The surface this nanobody covered in the models was a mostly helical face, part hydrophobic and part charged, of a DUF2384 domain-containing protein from an unclassified Sphingomonas. All structures and binding effects here were computed, and none should be taken as an experimental finding.

Target sequence: MSNQALLRDFAPAALRAFWRIANRWKINEQQQMLVLGINDWAILQTWRSGDVEYLPNETTIRLSHVFGIFKAINTLLRKPGAADDWLWKSNEAPFLSGQSAMQKMLSGRLGDLEEVRRYLDSELGS

Starting nanobody: EVQLVESGGGLVQAGGSLRLSCVASGITIDDIPMAWYRQPPGNERDWVATILFGDTDYADSVKGRFTVSRDNAKNTLYLQMNSLEPEDTATYYCWDLENGIWGQGTLVTVSS

Predicted structure:
Amino acid sequence: MSNQALLRDFAPAALRAFWRIANRWKINEQQQMLVLGINDWAILQTWRSGDVEYLPNETTIRLSHVFGIFKAINTLLRKPGAADDWLWKSNEAPFLSGQSAMQKMLSGRLGDLEEVRRYLDSELGS
Amino acid sequence: EVQLVESGGGLVQAGGSLRLSCVASGITIDDIPMAWYRQPPGNERDWVATILFGDTDYADSVKGRFTVSRDNAKNTLYLQMNSLEPEDTATYYCWDLENGIWGQGTLVTVSS
Repeated sequence: MSNQALLRDFAPAALRAFWRIANRWKINEQQQMLVLGINDWAILQTWRSGDVEYLPNETTIRLSHVFGIFKAINTLLRKPGAADDWLWKSNEAPFLSGQSAMQKMLSGRLGDLEEVRRYLDSELGS
Repeated sequence: EVQLVESGGGLVQAGGSLRLSCVASGITIDDIPMAWYRQPPGNERDWVATILFGDTDYADSVKGRFTVSRDNAKNTLYLQMNSLEPEDTATYYCWDLENGIWGQGTLVTVSS
């Protein structure tokens, strides 16, 4: 199978995983758009229907951070619901300064996703 | 180098069972989102299953017949396929969704 054909299938696969994460985190469609780095509701609906061949490069990077965050927090906090609760709670870590990790993730900025991921990765020791 | 290698495919009669393996090297697959996809001959690729930190989800066409599992000690993802039908004939791929990596595939042929 060519790499190009497999790349076309990556977008719907990655988004399918994202929809499950978004449901777990209880983020609404506008919040999902902020995480994905898109600003057009019609694009979100098209992607939710599975009609997507390729993701924008930035969205692919954003999803990689989302998956890393999901993995890291669920590894650190194994009790049911604890990982999701942690993401929403106010946090005094210096980079959060009383915000929740989720508030930072929902800023719309790629750099904020990266920073949350880096923090959680360091907590894993990776 | 990060690699995923599928195996366990082959020829099987309808109603039979197979277990596919996806062995990872260069990464630890613990708790990362992974998926199984298949490409039937001459047809579009189908999503089969997703495993997301222990939560599994299946395509309607395989629900109740296929089971995804993970053996962390062997760094291996499995797809147990029961009650196979000719429509399950395809090349099966595992995907590491976090890193955008997929394997070379393993062919499953289900004869009637």

Numbering runs sequentially along each chain, without an antibody scheme. Substitutions were always in the binder, and each design was built on and compared with the best so far, the baseline.

The first design was Asp57Tyr in CDR2. The starting nanobody could not be placed reliably on the target, so none of its residues had known partners. The predicted effect was to reduce binding. Placement stayed uncertain, leaving no contacts to explain why.

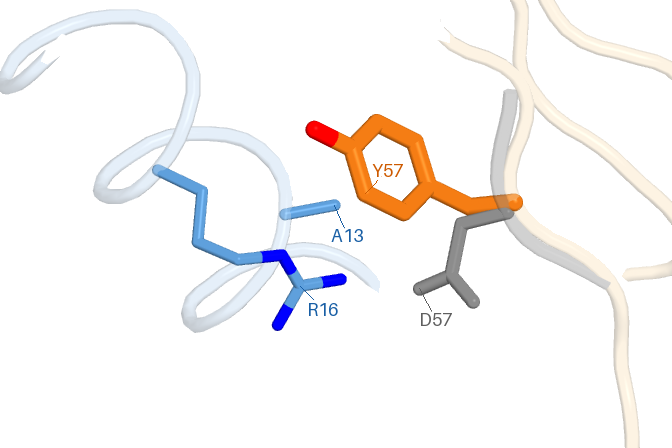
Asp57Tyr near target Ala13 and Arg16, with the old binder overlaid on the new pose (old side chain gray, new one orange, target residues blue). Dashes in these pictures mark polar contacts in a single prediction; the text counts only contacts that most of the models share.

Leu52Trp enlarged another CDR2 side chain. Following it, the nanobody was predicted to bind more weakly. No dependable pose emerged, so crowding by the indole was only a guess.

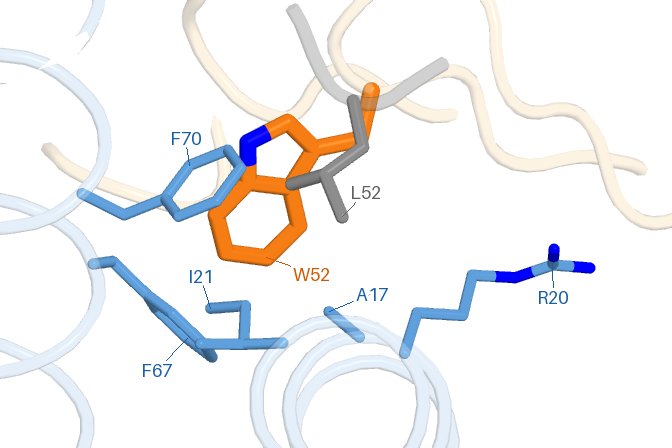
Leu52Trp with target Ala17, Arg20, Ile21, Phe67 and Phe70.

Leu52Lys put a long, positive side chain at the same position. Per the model, it probably impaired recognition, and the binding mode remained unresolved.

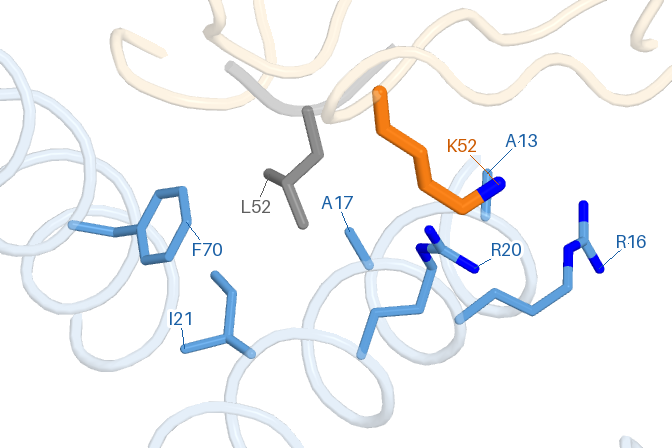
Leu52Lys with target Arg16, Ala17, Arg20 and Ile21.

Leu97Arg replaced a CDR3 hydrophobe with a charge. Predicted affinity sank below the baseline, again without a trustworthy interface to interpret.

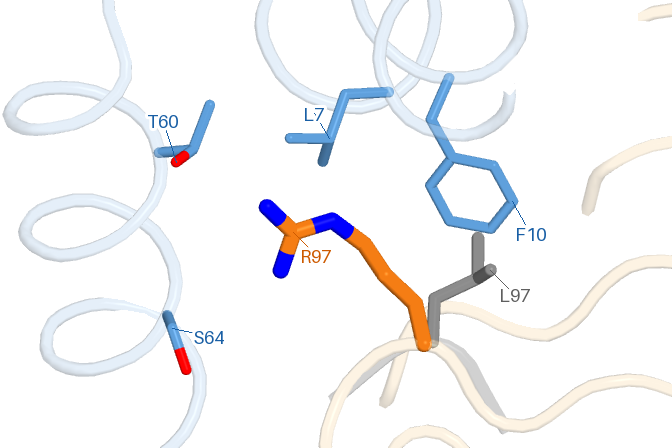
Leu97Arg near target Leu7, Phe10, Thr60 and Ser64, with the old binder overlaid on the new pose.

Asp31Gln swapped a CDR1 acid for a longer, neutral amide. It did essentially nothing to predicted binding. Gln31 did settle against target Lys71 and Asn74, but the substitution was not kept.

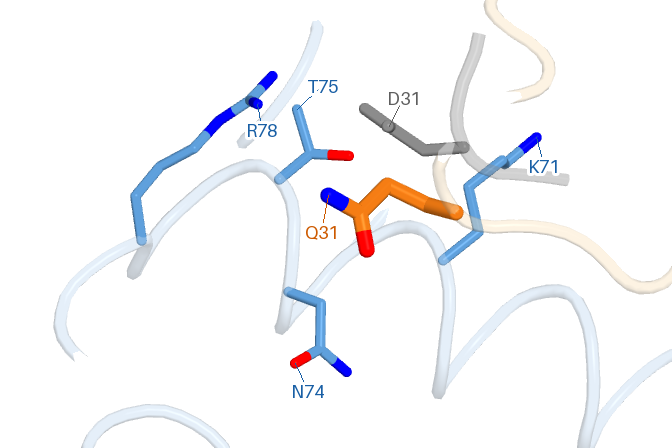
Asp31Gln with target Lys71, Asn74, Thr75 and Arg78.

Leu52Pro/Glu98Asp constrained the CDR2 backbone and shortened a CDR3 acid. With both, the nanobody was expected to bind more weakly. The pose was unreliable, and neither substitution could be singled out.

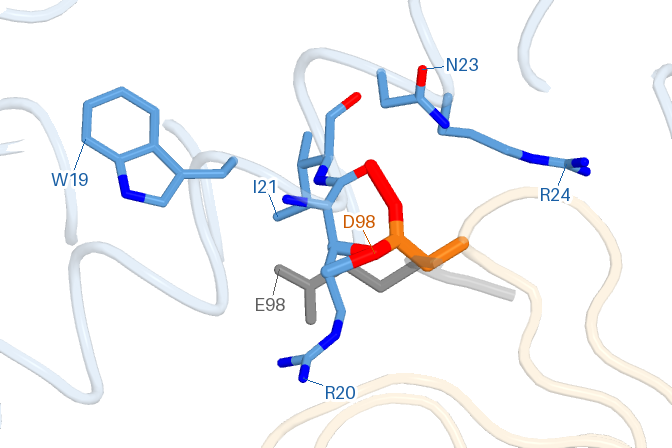
Glu98Asp near target Trp19, Arg20, Ile21 and Arg24, with the old binder overlaid on the new pose.

Asp57Tyr/Leu97Trp introduced aromatics into CDR2 and CDR3. The model suggested impaired recognition. As with Asp57Tyr alone, no convincing complex formed.

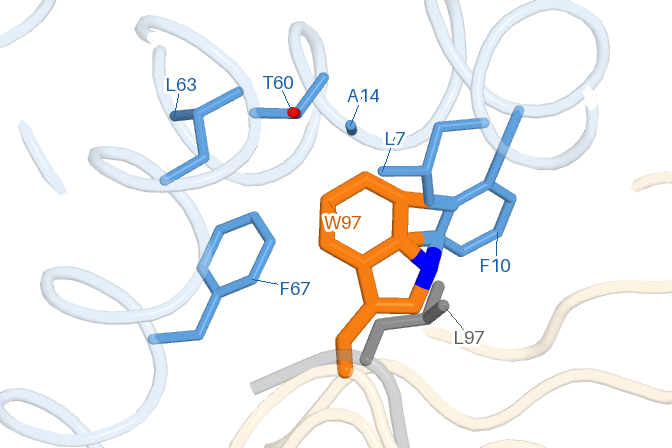
Leu97Trp near target Leu7, Phe10, Leu63 and Phe67, with the old binder overlaid on the new pose.

Thr28Ser/Glu98Asp trimmed a carbon each from side chains in CDR1 and CDR3. Computed affinity fell below the baseline, and the uncertain placement offered no explanation.

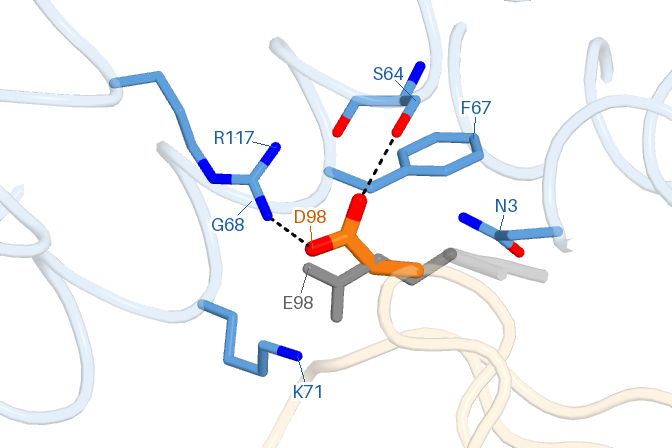
Glu98Asp with target Ser64, Phe67, Gly68 and Arg117.

Leu52Thr gave position 52, still without defined partners, a small, beta-branched residue. Its predicted effect was to improve binding, and it became the baseline. Thr52 nestled against target Ala17, Arg20 and Ile21. Since Trp and Lys had both done worse than Leu, this spot probably had room only for a compact side chain. Proline, tested only in a pair, was also small but may have distorted the loop.

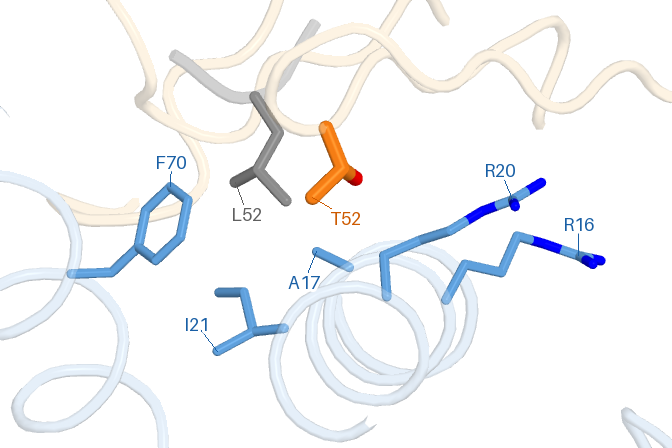
Leu52Thr with target Ala17, Arg20 and Ile21.

Pro33Ile replaced a CDR1 proline that rested on target Ala17 and Phe67. Afterwards, the nanobody was predicted to bind far more weakly, and it lost its defined pose. Isoleucine is hydrophobic too, so proline's compact ring or its hold on the backbone was probably what mattered.

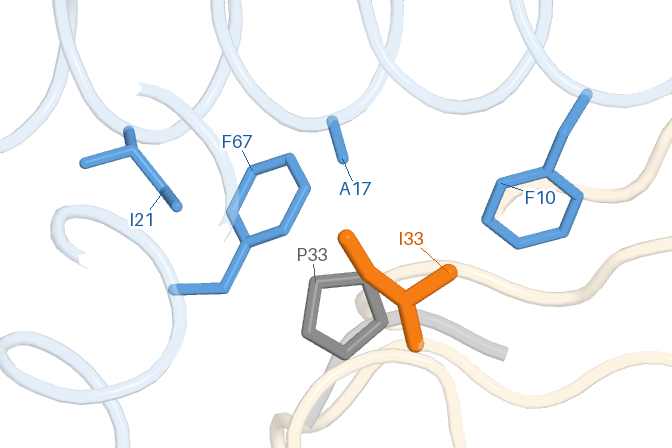
Pro33Ile with target Phe10, Ala17, Ile21 and Phe67.

Asp31Asn/Ile32Ala altered neighbors in CDR1, where Asp31 had touched target Asn74 and Ile32 had leaned on target Lys71. Per the model, the pair greatly enhanced recognition, and both were carried forward. Asn31 lay against Lys71 and Asn74 and hydrogen-bonded to the Asn74 backbone and to Thr75. Ala32 still met Lys71, while binder Pro33 left target Ala17.

Asparagine can donate hydrogen bonds that aspartate cannot, and alanine may have let the loop sit closer. The credit could not be divided, although the earlier neutral result with Gln31 suggested that simply removing the charge was not enough.

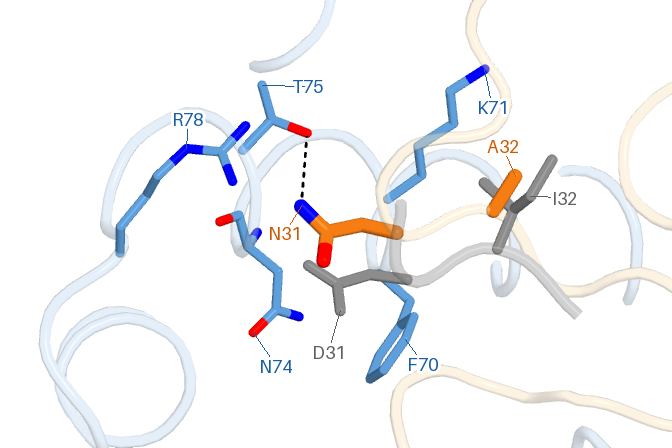
Asp31Asn/Ile32Ala with target Lys71, Asn74, Thr75 and Arg78.

Asp57Ser/Gly100Asp removed a salt bridge to target Arg20 and added an acid at a CDR3 glycine with no consistent target partner. Predicted affinity dropped far below the baseline, and the complex became ill-defined. The missing ion pair was one plausible cause, and the loss of glycine's flexibility was another.

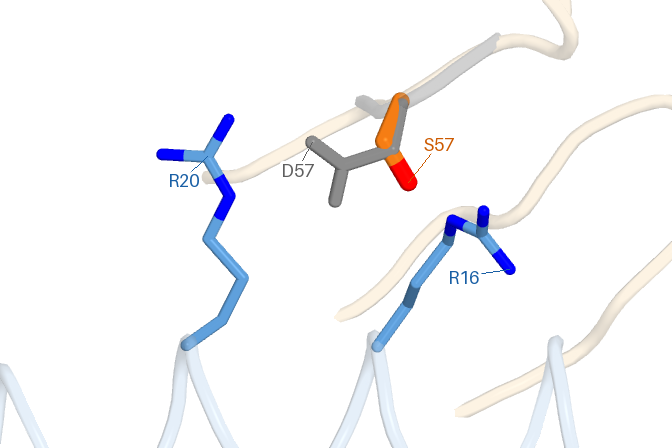
Asp57Ser near target Arg16 and Arg20, with the variant overlaid on the earlier design's pose.

Asp57Tyr/Trp95Met replaced that same bridging acid along with a CDR3 tryptophan lying on target Phe10. The computed effect was a large reduction in binding. Met95 stayed on Phe10, and Tyr57 lay along Arg20 and hydrogen-bonded to it, while binder Asp55 took over the salt bridge. Binder Thr28 gained contact with target Lys71 and Pro33 returned to Ala17, but Asn31 lost its hydrogen bonds and Thr52 slipped off Ile21.

Every design that removed Asp57 had fared worse, so the charge may have been needed at that particular position. A cost from Met95 could not be excluded.

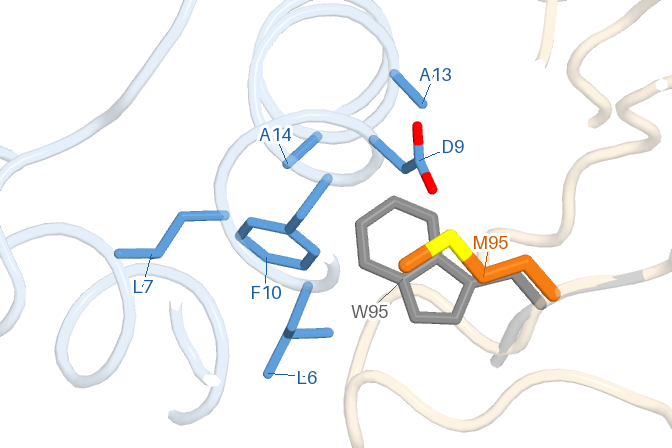
Trp95Met with target Leu6, Leu7, Phe10 and Ala13.

Asp55His/Trp95Ile changed a CDR2 residue that touched target Arg20, plus the tryptophan on Phe10. With this pair, the nanobody was predicted to bind more strongly, making it the new baseline. His55 and Ile95 kept those partners, and new contacts appeared nearby: binder Phe53 with Arg20, Leu97 with target Leu7, and Trp102 with Phe10.

A smaller, branched residue at 95 may have let its neighbors close in, though His55 could also have contributed. Asn31 lost its hydrogen bonds here too, so they were apparently dispensable in this setting.

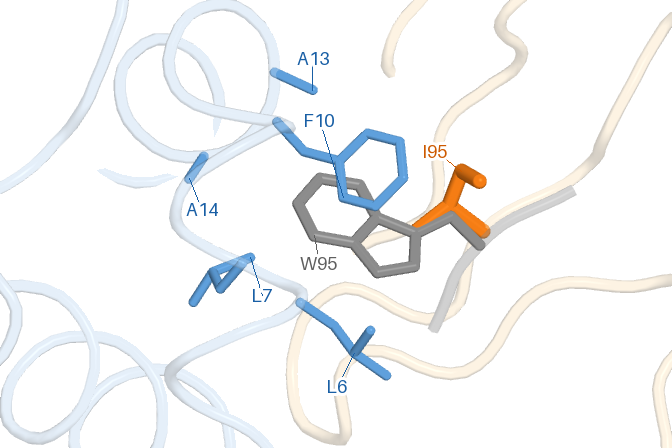
Trp95Ile with target Leu6, Leu7, Phe10, Ala13 and Ala14.

Thr56Ile/Leu97Val involved a threonine that only grazed target Arg20 and a leucine spanning target Leu7, Ala13 and Phe67. The model indicated that recognition probably stayed intact, and the baseline was retained. Ile56 found no lasting partner, while Val97 traded Leu7 for Ala14. Binder Pro33 regained Ala17, but Thr28 lost its backbone hydrogen bond to Lys71, Ala32 left that lysine, and Glu98 no longer packed against target Arg117. The gains and losses may have roughly cancelled.

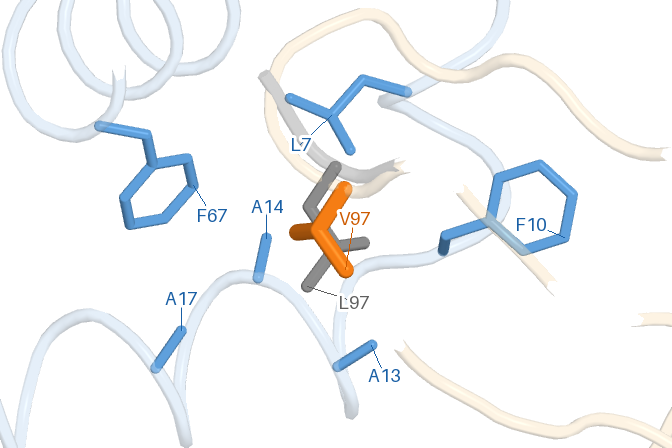
Leu97Val with target Leu7, Ala13, Ala14 and Phe67.

Ile27Pro/Pro33Arg changed a CDR1 residue that brushed target Lys71 and the proline seated on Phe67. Expected affinity sank far below the baseline, with no reliable pose left. A long, charged arginine probably suited the hydrophobic site poorly, although the new proline might also have bent the loop.

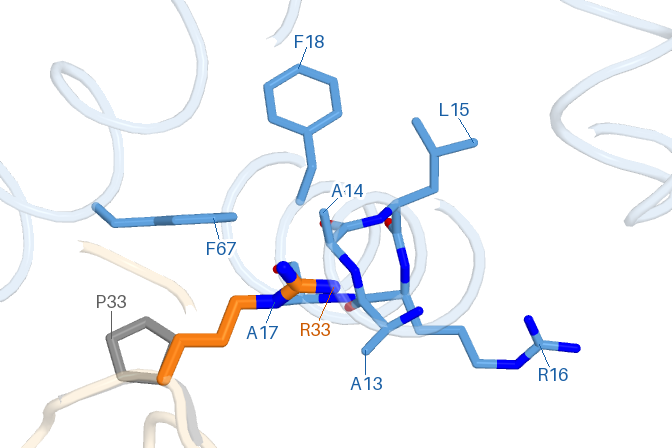
Pro33Arg near target Ala14, Ala17, Phe18 and Phe67, with the variant overlaid on the earlier design's pose.

Pro33Arg/Thr50Asn replaced the proline on Phe67 together with a CDR2 threonine resting on target Ala17. The modelled effect was to reduce binding sharply, and the nanobody again could not be placed. Asn50 may have been too polar for its site, but its role was not isolated, and losing Pro33 had been costly even on its own.

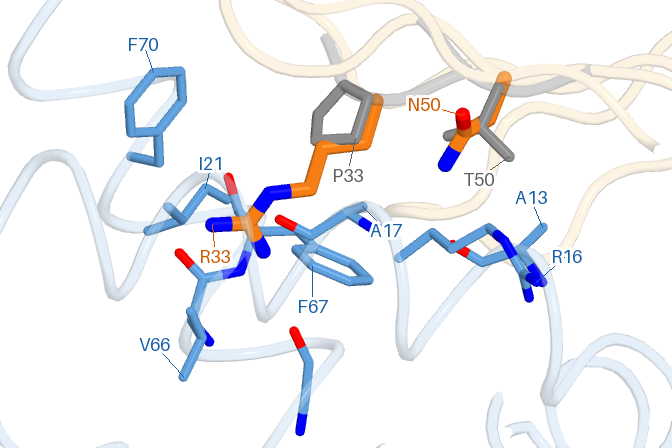
Pro33Arg/Thr50Asn near target Ala13, Ala17, Ile21 and Phe67, with the variant overlaid on the earlier design's pose.

The best design overall was Asp31Asn/Ile32Ala/Leu52Thr/Asp55His/Trp95Ile, which had a confidently modelled interface and was predicted to bind far better than the starting nanobody.

Its sequence: EVQLVESGGGLVQAGGSLRLSCVASGITIDNAPMAWYRQPPGNERDWVATITFGHTDYADSVKGRFTVSRDNAKNTLYLQMNSLEPEDTATYYCIDLENGIWGQGTLVTVSS

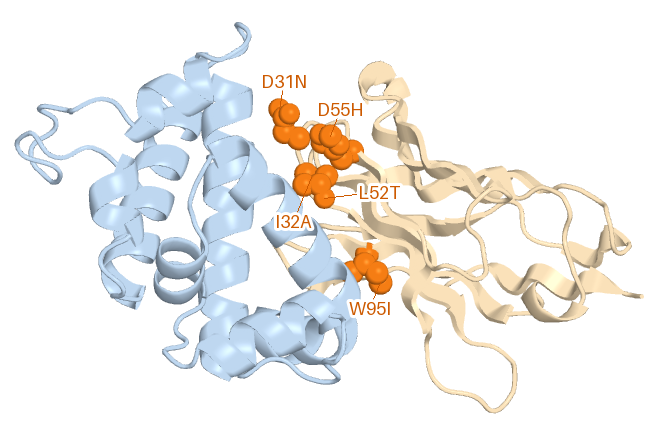
The whole final complex, with the target pale blue, the binder pale orange and the side chains that differ from the start as orange spheres.

For this target, the predictions favored close hydrophobic packing over Phe10, Ala13, Ala17 and Phe67, mostly from modest side chains. That meant proline at binder position 33, threonine at 52 and an aliphatic residue at 97, either leucine or, in the one pair tested, valine. Isoleucine at 95 was favored together with histidine at 55. Framework Tyr37, Trp47 and Trp102 added to the cover over the target's first helix, though they were never varied.

Around that core, the preferred design met the target's charges with opposite ones: binder Asp57 with Arg20, Glu98 with Arg117, Asp30 with Arg78 and Arg45 with Asp9. The last two pairs went untested, and Glu98 was changed only alongside other residues. Beside target Lys71 and Asn74, the models favored the small, neutral combination of Asn31 and Ala32.

The predictions argued against replacing Pro33, giving up the acid at 57, putting long or bulky side chains at 52, or placing arginine at 97.